# A helical minibinder against a Paenibacillus STAS domain protein

The target is a STAS domain-containing protein from Paenibacillus, and the sequence used here may represent just one domain of it. The binding site combines exposed loops with parts of two neighboring helices. The binder is a 91-residue miniprotein that meets this site mainly through its first two helices.

Target sequence: MEATTKFYNEGNIIWVDLEGFASLELTNQKVADLKATLGPHIANQTIVIDSTNLAVFKQEILPVLAECYEIYSKFGRCIMVEAKKTIVNIQLHNTAKKVEGFTGQFVKTTEEAKAILGL

Starting binder sequence: QEEEEERIIRFALDLFEELAEFVRELYEDEDDEEDIEDTIEYVFDTVKEALKQKFGDDPFIKKVVKLFKKYFRDNFRGGYSEDSFLSDIKA

A model of the two together, with the target as the first chain:
Amino acid sequence: MEATTKFYNEGNIIWVDLEGFASLELTNQKVADLKATLGPHIANQTIVIDSTNLAVFKQEILPVLAECYEIYSKFGRCIMVEAKKTIVNIQLHNTAKKVEGFTGQFVKTTEEAKAILGL
Amino acid sequence: QEEEEERIIRFALDLFEELAEFVRELYEDEDDEEDIEDTIEYVFDTVKEALKQKFGDDPFIKKVVKLFKKYFRDNFRGGYSEDSFLSDIKA
Repeated sequence: MEATTKFYNEGNIIWVDLEGFASLELTNQKVADLKATLGPHIANQTIVIDSTNLAVFKQEILPVLAECYEIYSKFGRCIMVEAKKTIVNIQLHNTAKKVEGFTGQFVKTTEEAKAILGL
Repeated sequence: QEEEEERIIRFALDLFEELAEFVRELYEDEDDEEDIEDTIEYVFDTVKEALKQKFGDDPFIKKVVKLFKKYFRDNFRGGYSEDSFLSDIKA
């Protein structure tokens, strides 16, 4: 799995591009990295999770993904870009159903996310 | 009813290549064959739930999932016969 982060609008928009097959080790490290980014201004920031090129998740990843969703929901706004693969989208939406208070807005394409954000 | 059954079958067939790619990647990244089989079972449970959400709780879904899983295990490396699968579903 590869993860790249880009910043827009003077750092108020954090765009995380996730690609490929998730391992438990890398996903746990990602959670730790996300927790380290939590600061006092997070309520004014938008996080975008770009799942376009994610592969199907192993079952062991899903509890860690749910933990990610809890962290994403602490941001002022969370936008979830759907994956190309149908099964991945099923996994993403099922995880959202299991996380109480999940605030993420699903969009189908990166273009739709950019339109919402004025990019 | 016959139109709905065809839609269920088509949805399952459209997913076959996504599932095959996933399992092939698992073999490259996994060193435990039992873990791979457990993951395959999980994925088909997930597909079954998606079919139920989209098409309702139809007994035909169980038939499609059972047969699709059998064909998947035999054919996910390539060379599967869509015609054989469709024939078995309609039997």

On the target, one side of the site consists of loop residues F21 and A55 to K58, followed by helical Q59, E60 and L62. On the other, loop residues K84 and K85 lead into a helix bearing T86, I87, I90, Q91 and N94.

All structures and binding effects described here come from computational prediction, not laboratory measurement. Each round makes one mutation in the current lead, initially the starting binder, and compares the result with that lead.

## Glutamates of helix 1 and the following loop

Round 1. If we introduce E21→W, the prediction is looser binding. Binder E21, on helix 1, forms a salt bridge with target K85. Tryptophan removes the charge and adds a bulky ring, and the complex can no longer be modelled with confidence. Either change could be responsible. The starting binder remains the current lead.

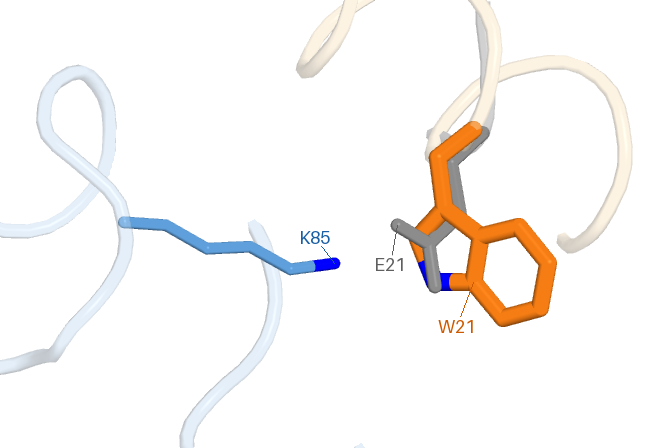
E21→W near target K85, with the old side chain in gray, the new one in orange and target residues in blue. Each close-up shows one of several predicted models, with close polar atoms joined by dashes; a bond that most other predictions lack is treated as absent in the text.

Round 2. Our calculations indicate that E30→Q is neutral toward complex formation. Binder E30, in the loop after helix 1, pairs with target K58 but also lies near the like charge of target E60. Glutamine only grazes K58. Losing an attraction and a repulsion together may leave little net change, and the mutation is not kept.

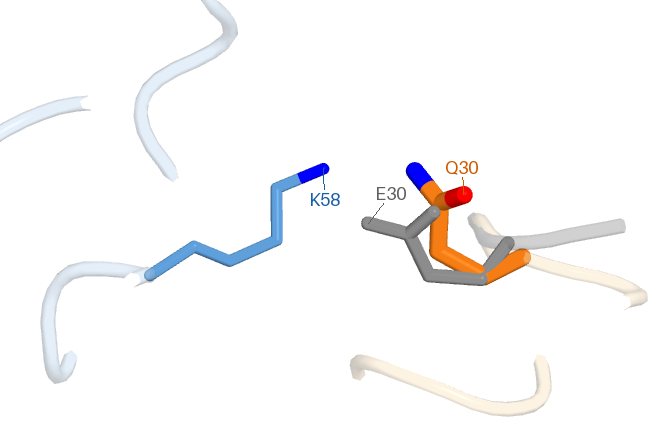
E30→Q beside target K58.

Round 3. E18→Q probably impairs binding, according to the prediction. Binder E18, on helix 1, rests against target K85 and T86 and hydrogen-bonds to T86 and to the backbone of T86 and I87. These last two residues begin a helix, where exposed backbone NH groups suit a negatively charged acceptor. Glutamine is similar in size but neutral, and it yields no reliable binding geometry, which suggests that the charge matters. E18 is retained.

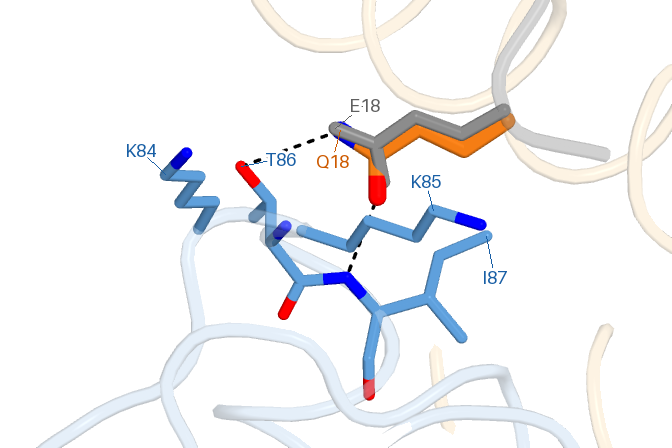
E18→Q with target K84, K85, T86 and I87.

## Positions facing target I90, T86 and F21

Round 4. T46→V is evaluated for its effect on binding, and the computed call is neutral. Binder T46, on helix 2, lies against target I90, and valine does the same. The swap replaces a hydroxyl with a methyl group while preserving the shape, so the hydroxyl seems to contribute little. The current lead keeps threonine.

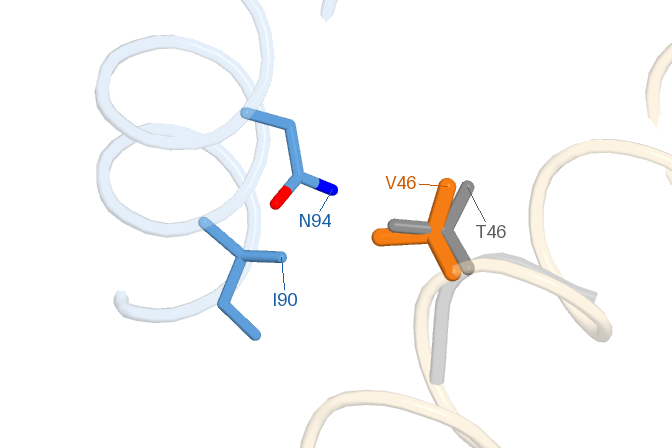
T46→V near target I90 and N94.

Round 5. For F11→V, the modelled consequence is that binding holds. Binder F11, early in helix 1, touches target T86, whereas the smaller valine makes no persistent contact with the target. The ring therefore appears dispensable, but removing it brings no gain and the mutation is set aside.

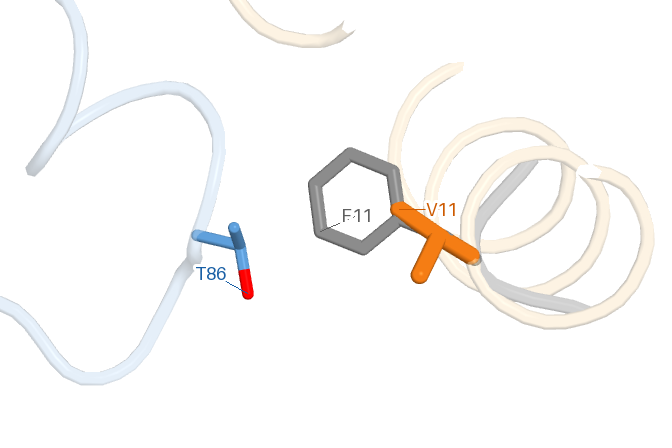
F11→V near target T86.

Round 6. With E25→D, the binder is predicted to bind more tightly. Binder E25, on helix 1, only brushes target F21 and A55, while aspartate settles against the F21 ring. The charge is unchanged, so the benefit may come from a shorter, less flexible side chain fitting this spot better. The D25 variant becomes the current lead.

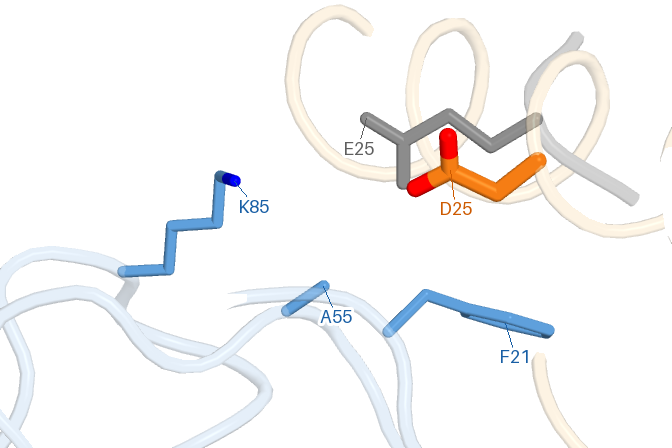
E25→D with target F21, A55 and K85.

## The middle of helix 1

Round 7. If we introduce E18→W, much looser binding is expected. In the current lead, binder E18 fits against target K85, T86 and I87 and still hydrogen-bonds to the backbone of the latter two. Tryptophan cannot accept those bonds as a carboxylate does, and its bulk may also crowd the start of the helix. No dependable model of the complex emerges, and E18 stays.

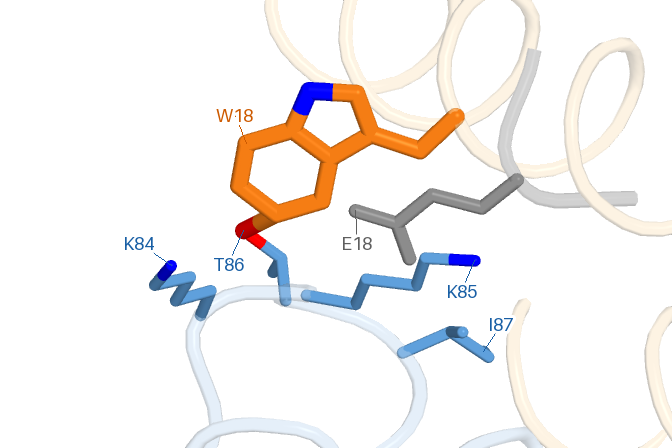
E18→W with target K84, K85, T86 and I87.

Round 8. Our calculations indicate that E18→H strongly disfavors complex formation. Histidine is smaller than tryptophan and can accept a hydrogen bond, yet the binder's placement is again uncertain. Together with the glutamine result, this implies that polarity alone cannot replace a negative charge at the backbone of target T86 and I87. The current lead is unchanged.

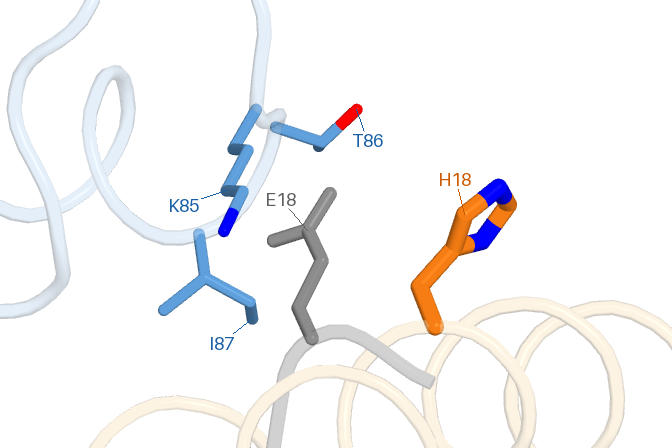
E18→H with target K85, T86 and I87.

Round 9. F22→L probably impairs binding severely, judging by the model. Binder F22, on helix 1, nestles among target F21, V56, F57 and K58, a largely nonpolar patch. Leucine is also hydrophobic, but the prediction no longer settles on a trustworthy arrangement. The patch likely needs the size or flat face of the aromatic ring, so F22 is retained.

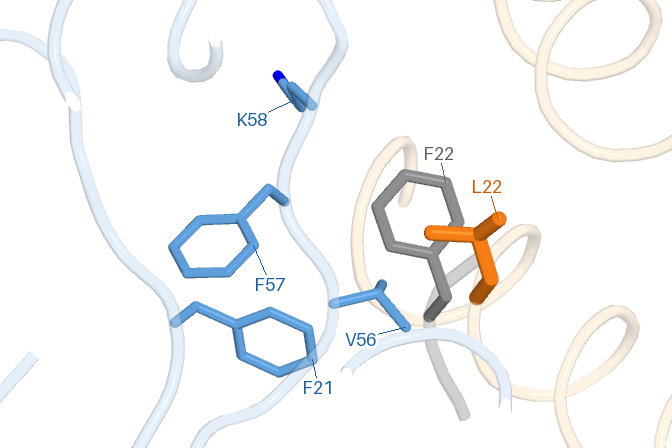
F22→L with target F21, V56, F57 and K58.

## Helices 1 and 2 across the site

Round 10. T46→L is evaluated next, and the computed call on binding is favorable. In the current lead, binder T46 makes only marginal contact with target I90. Leucine on helix 2 instead reaches target I87 and Q91, while binder F11 loses its contact with target T86. Since valine made no difference here, the gain plausibly reflects longer reach more than hydrophobicity alone. L46 joins D25 in the current lead.

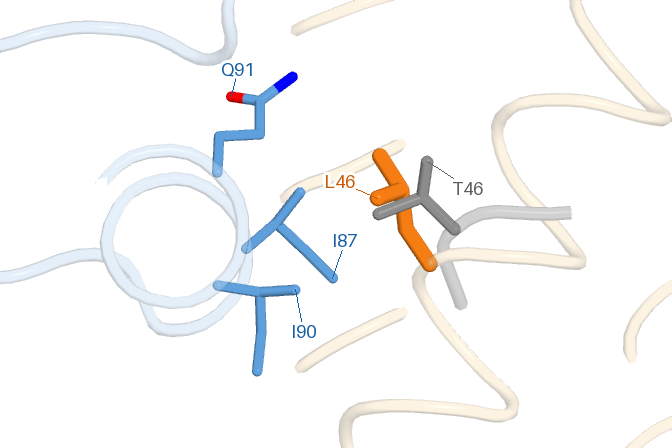
T46→L with target I87, I90 and Q91.

Round 11. For F11→K, the predicted consequence is that binding holds. Binder F11 now scarcely meets target T86. Lysine lies against T86 and hydrogen-bonds to it, and binder E30 gains contact with target K58. These additions bring no clear benefit, which agrees with the valine result in marking position 11 as peripheral. The mutation is not carried forward.

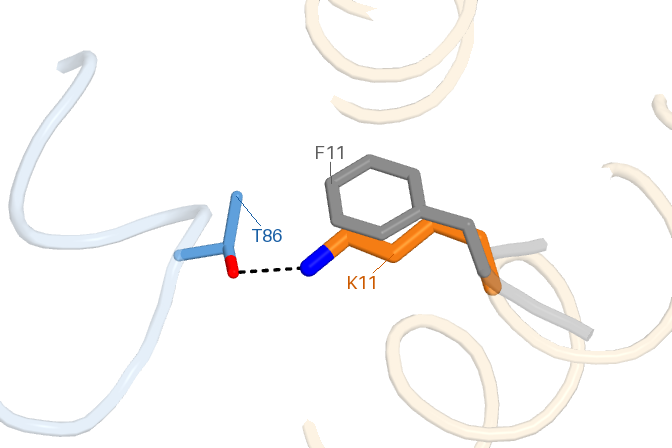
F11→K beside target T86.

Round 12. With Y42→S, the binder appears in the model to bind about as tightly as before. Binder Y42, on helix 2, leans on target Q59 and hydrogen-bonds to target Q91. Serine loses that bond and only skims Q59, while binder L46 picks up contact with target I90. The new contact may compensate, or the tyrosine may simply contribute little. The current lead keeps Y42.

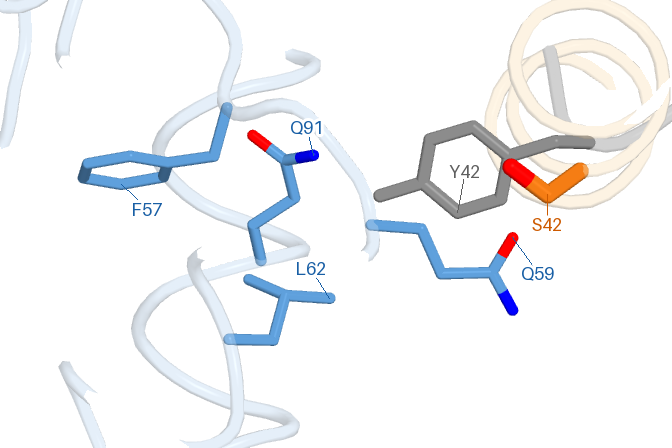
Y42→S with target F57, Q59, L62 and Q91.

Round 13. If we introduce F22→K, the model anticipates far looser binding. Lysine replaces the ring that sits among target F21, V56, F57 and K58, and no credible bound arrangement results. A flexible, charged chain is presumably a poor match for this patch, particularly with target K58 close by. As with leucine, the aromatic surface is gone, and the mutation is rejected.

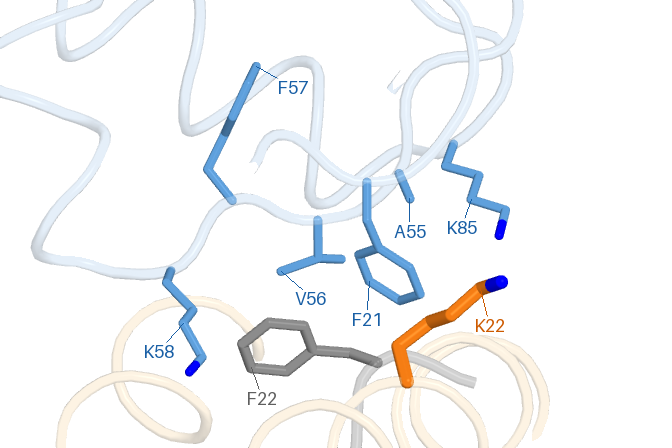
F22→K with target F21, A55, V56, F57, K58 and K85.

Round 14. Our calculations indicate that T39→E strongly favors complex formation. Binder T39, on helix 2, has no lasting contact with the target. The longer glutamate extends along target K58 and Q59 and hydrogen-bonds to the Q59 backbone, which likely gives helix 2 a new anchor. The positive charge of K58 may help, although no salt bridge to it is seen. The current lead now carries D25, E39 and L46.

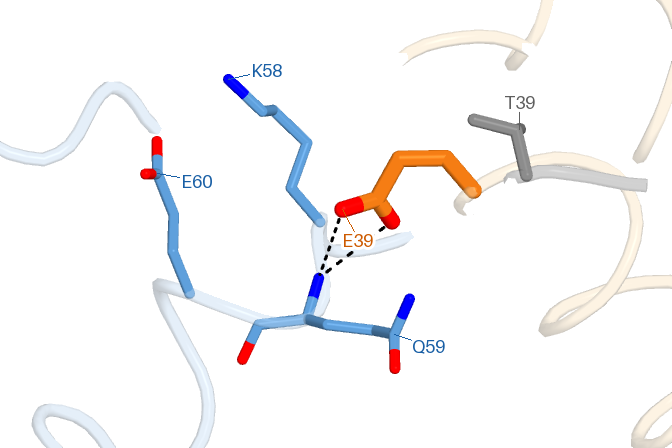
T39→E with target K58, Q59 and E60.

## Around target I87 and the neighboring loops

Round 15. V47→I probably makes no difference to binding, by the model's estimate. Binder V47, on helix 2, is only just in contact with target I87. Isoleucine fits more closely against I87, but binder L46 loses its own contact with that residue. One hydrophobic contact seems to be traded for another, and V47 stays.

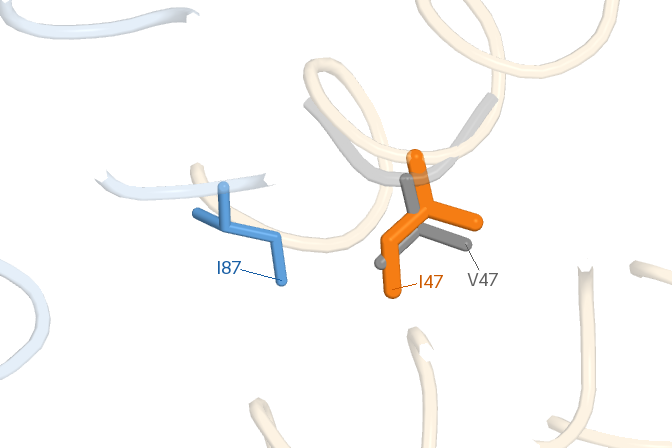
V47→I beside target I87.

Round 16. F22→E is evaluated for its effect on binding, and the computed call is strongly unfavorable. The binder's new glutamate keeps contact with target F21 but leaves F57 and K58, instead touching A55, hydrogen-bonding to the V56 backbone and forming a salt bridge with K85. Binder L19, L26 and Y27 gain contacts with target I87, F21 and K58, respectively. Meanwhile binder E18 loses its close fit against target T86 and I87, along with its bond to the I87 backbone. The new interactions apparently cannot make up for the missing ring and the disturbed E18, so F22 is kept.

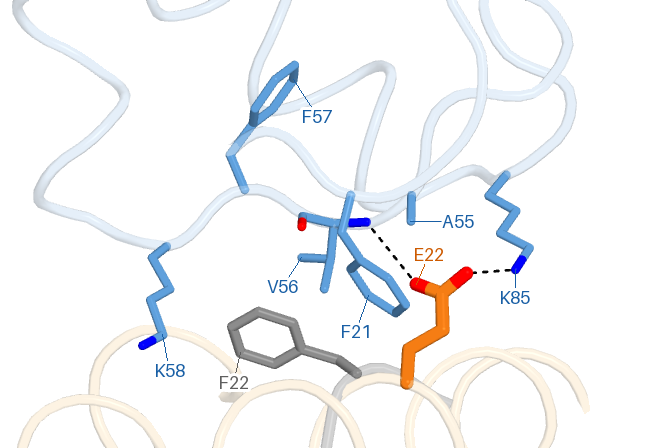
F22→E with target F21, A55, V56, F57, K58 and K85.

Round 17. For E18→R, the modelled consequence is that binding worsens greatly. Arginine makes only glancing contact with target K85 and none of the glutamate's backbone hydrogen bonds, as expected for a positive donor facing NH groups and a lysine. Binder Y42 and Q53 gain contacts with target L62 and I90, but binder F22 parts from target F57 and binder V43 from target I87. The disruption thus appears to spread across the interface, and E18 remains.

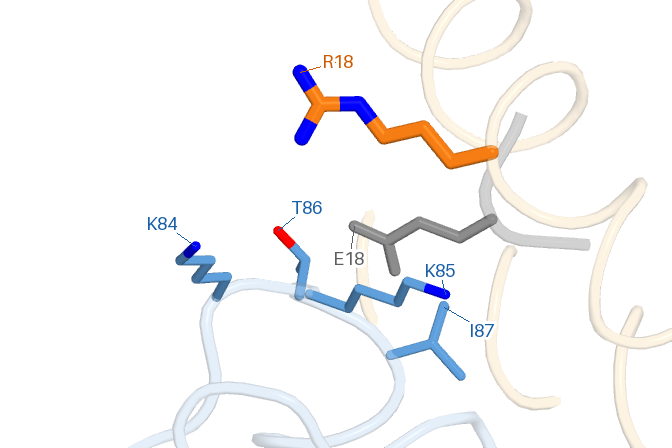
E18→R with target K84, K85, T86 and I87.

Round 18. With L46→E, the binder is predicted to bind less tightly. Glutamate gives up the leucine's contacts with target I87 and Q91 and hydrogen-bonds to target N94 instead. Binder F11, L15 and Y42 gain contacts with target T86, I87 and L62, respectively, without making good the loss. Position 46 seems to need nonpolar character as well as length, and the current lead keeps leucine.

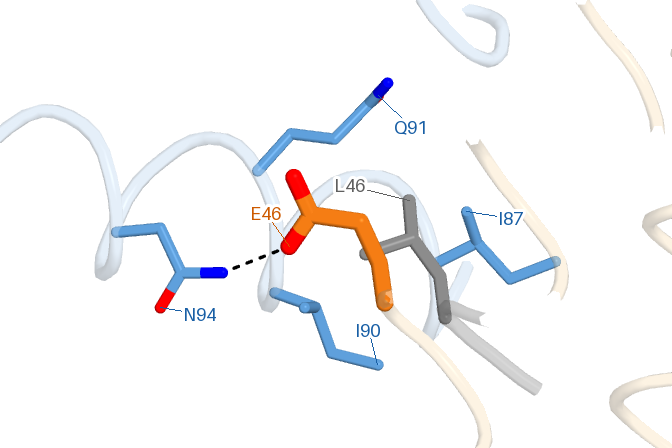
L46→E with target I87, I90, Q91 and N94.

Round 19. If we introduce V43→R, the expected result is much looser binding. Binder V43, on helix 2, sits against target I87. Arginine abandons that contact and merely brushes the like-charged target K58. Binder L19 and Y42 gain contacts with target I87 and L62, but binder F22 loses target F57. A long, charged side chain probably fits poorly in this nonpolar part of the interface, and V43 is retained.

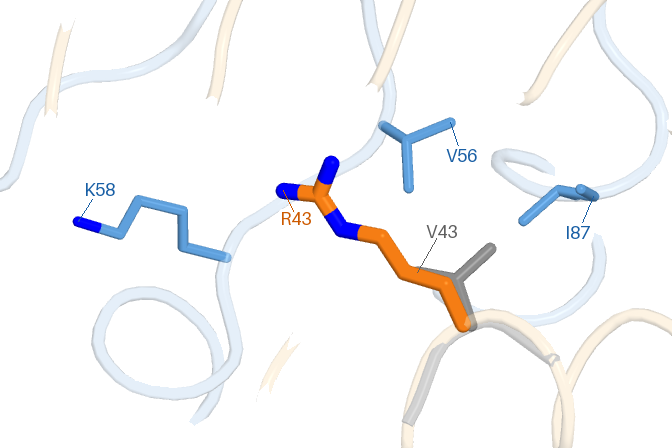
V43→R with target V56, K58 and I87.

## The interface as a whole

The best design is the lead established in round 14, which differs from the start by E25→D/T39→E/T46→L. It is predicted to bind far better than the starting binder, and its interface is modelled with confidence.

Final binder sequence: QEEEEERIIRFALDLFEELAEFVRDLYEDEDDEEDIEDEIEYVFDLVKEALKQKFGDDPFIKKVVKLFKKYFRDNFRGGYSEDSFLSDIKA

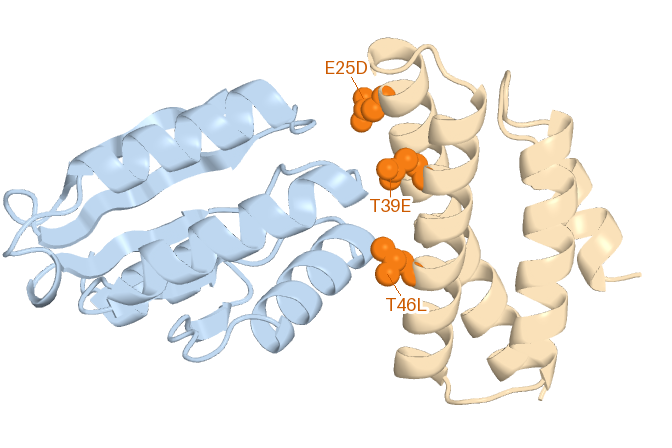
The whole final complex, with the target in pale blue, the binder in pale orange and the side chains that differ from the start as orange spheres.

The predictions favor a nonpolar center held between acidic side chains that bond to the target backbone. On binder helix 1, position 18 calls for glutamate at the start of the target's T86–I87 helix, and position 22 for phenylalanine against target F21, V56, F57 and K58. Every replacement tried at either position is predicted to weaken binding. Glutamate is also preferred to tryptophan at binder position 21, opposite target K85, and aspartate to glutamate at position 25, beside target F21.

On binder helix 2, the predictions favor glutamate at position 39, where it reaches the backbone of target Q59 and gives the largest single gain. They also favor covering target I87 with a compact nonpolar residue such as valine at position 43 and a longer one such as leucine at 46. Binder positions 11, 30, 42 and 47 tolerate the substitutions tried, without benefit. The changes to avoid are removing the negative charge at 18 or 21, losing the aromatic ring at 22, and placing charged side chains at 43 or 46, even when they bring new contacts elsewhere.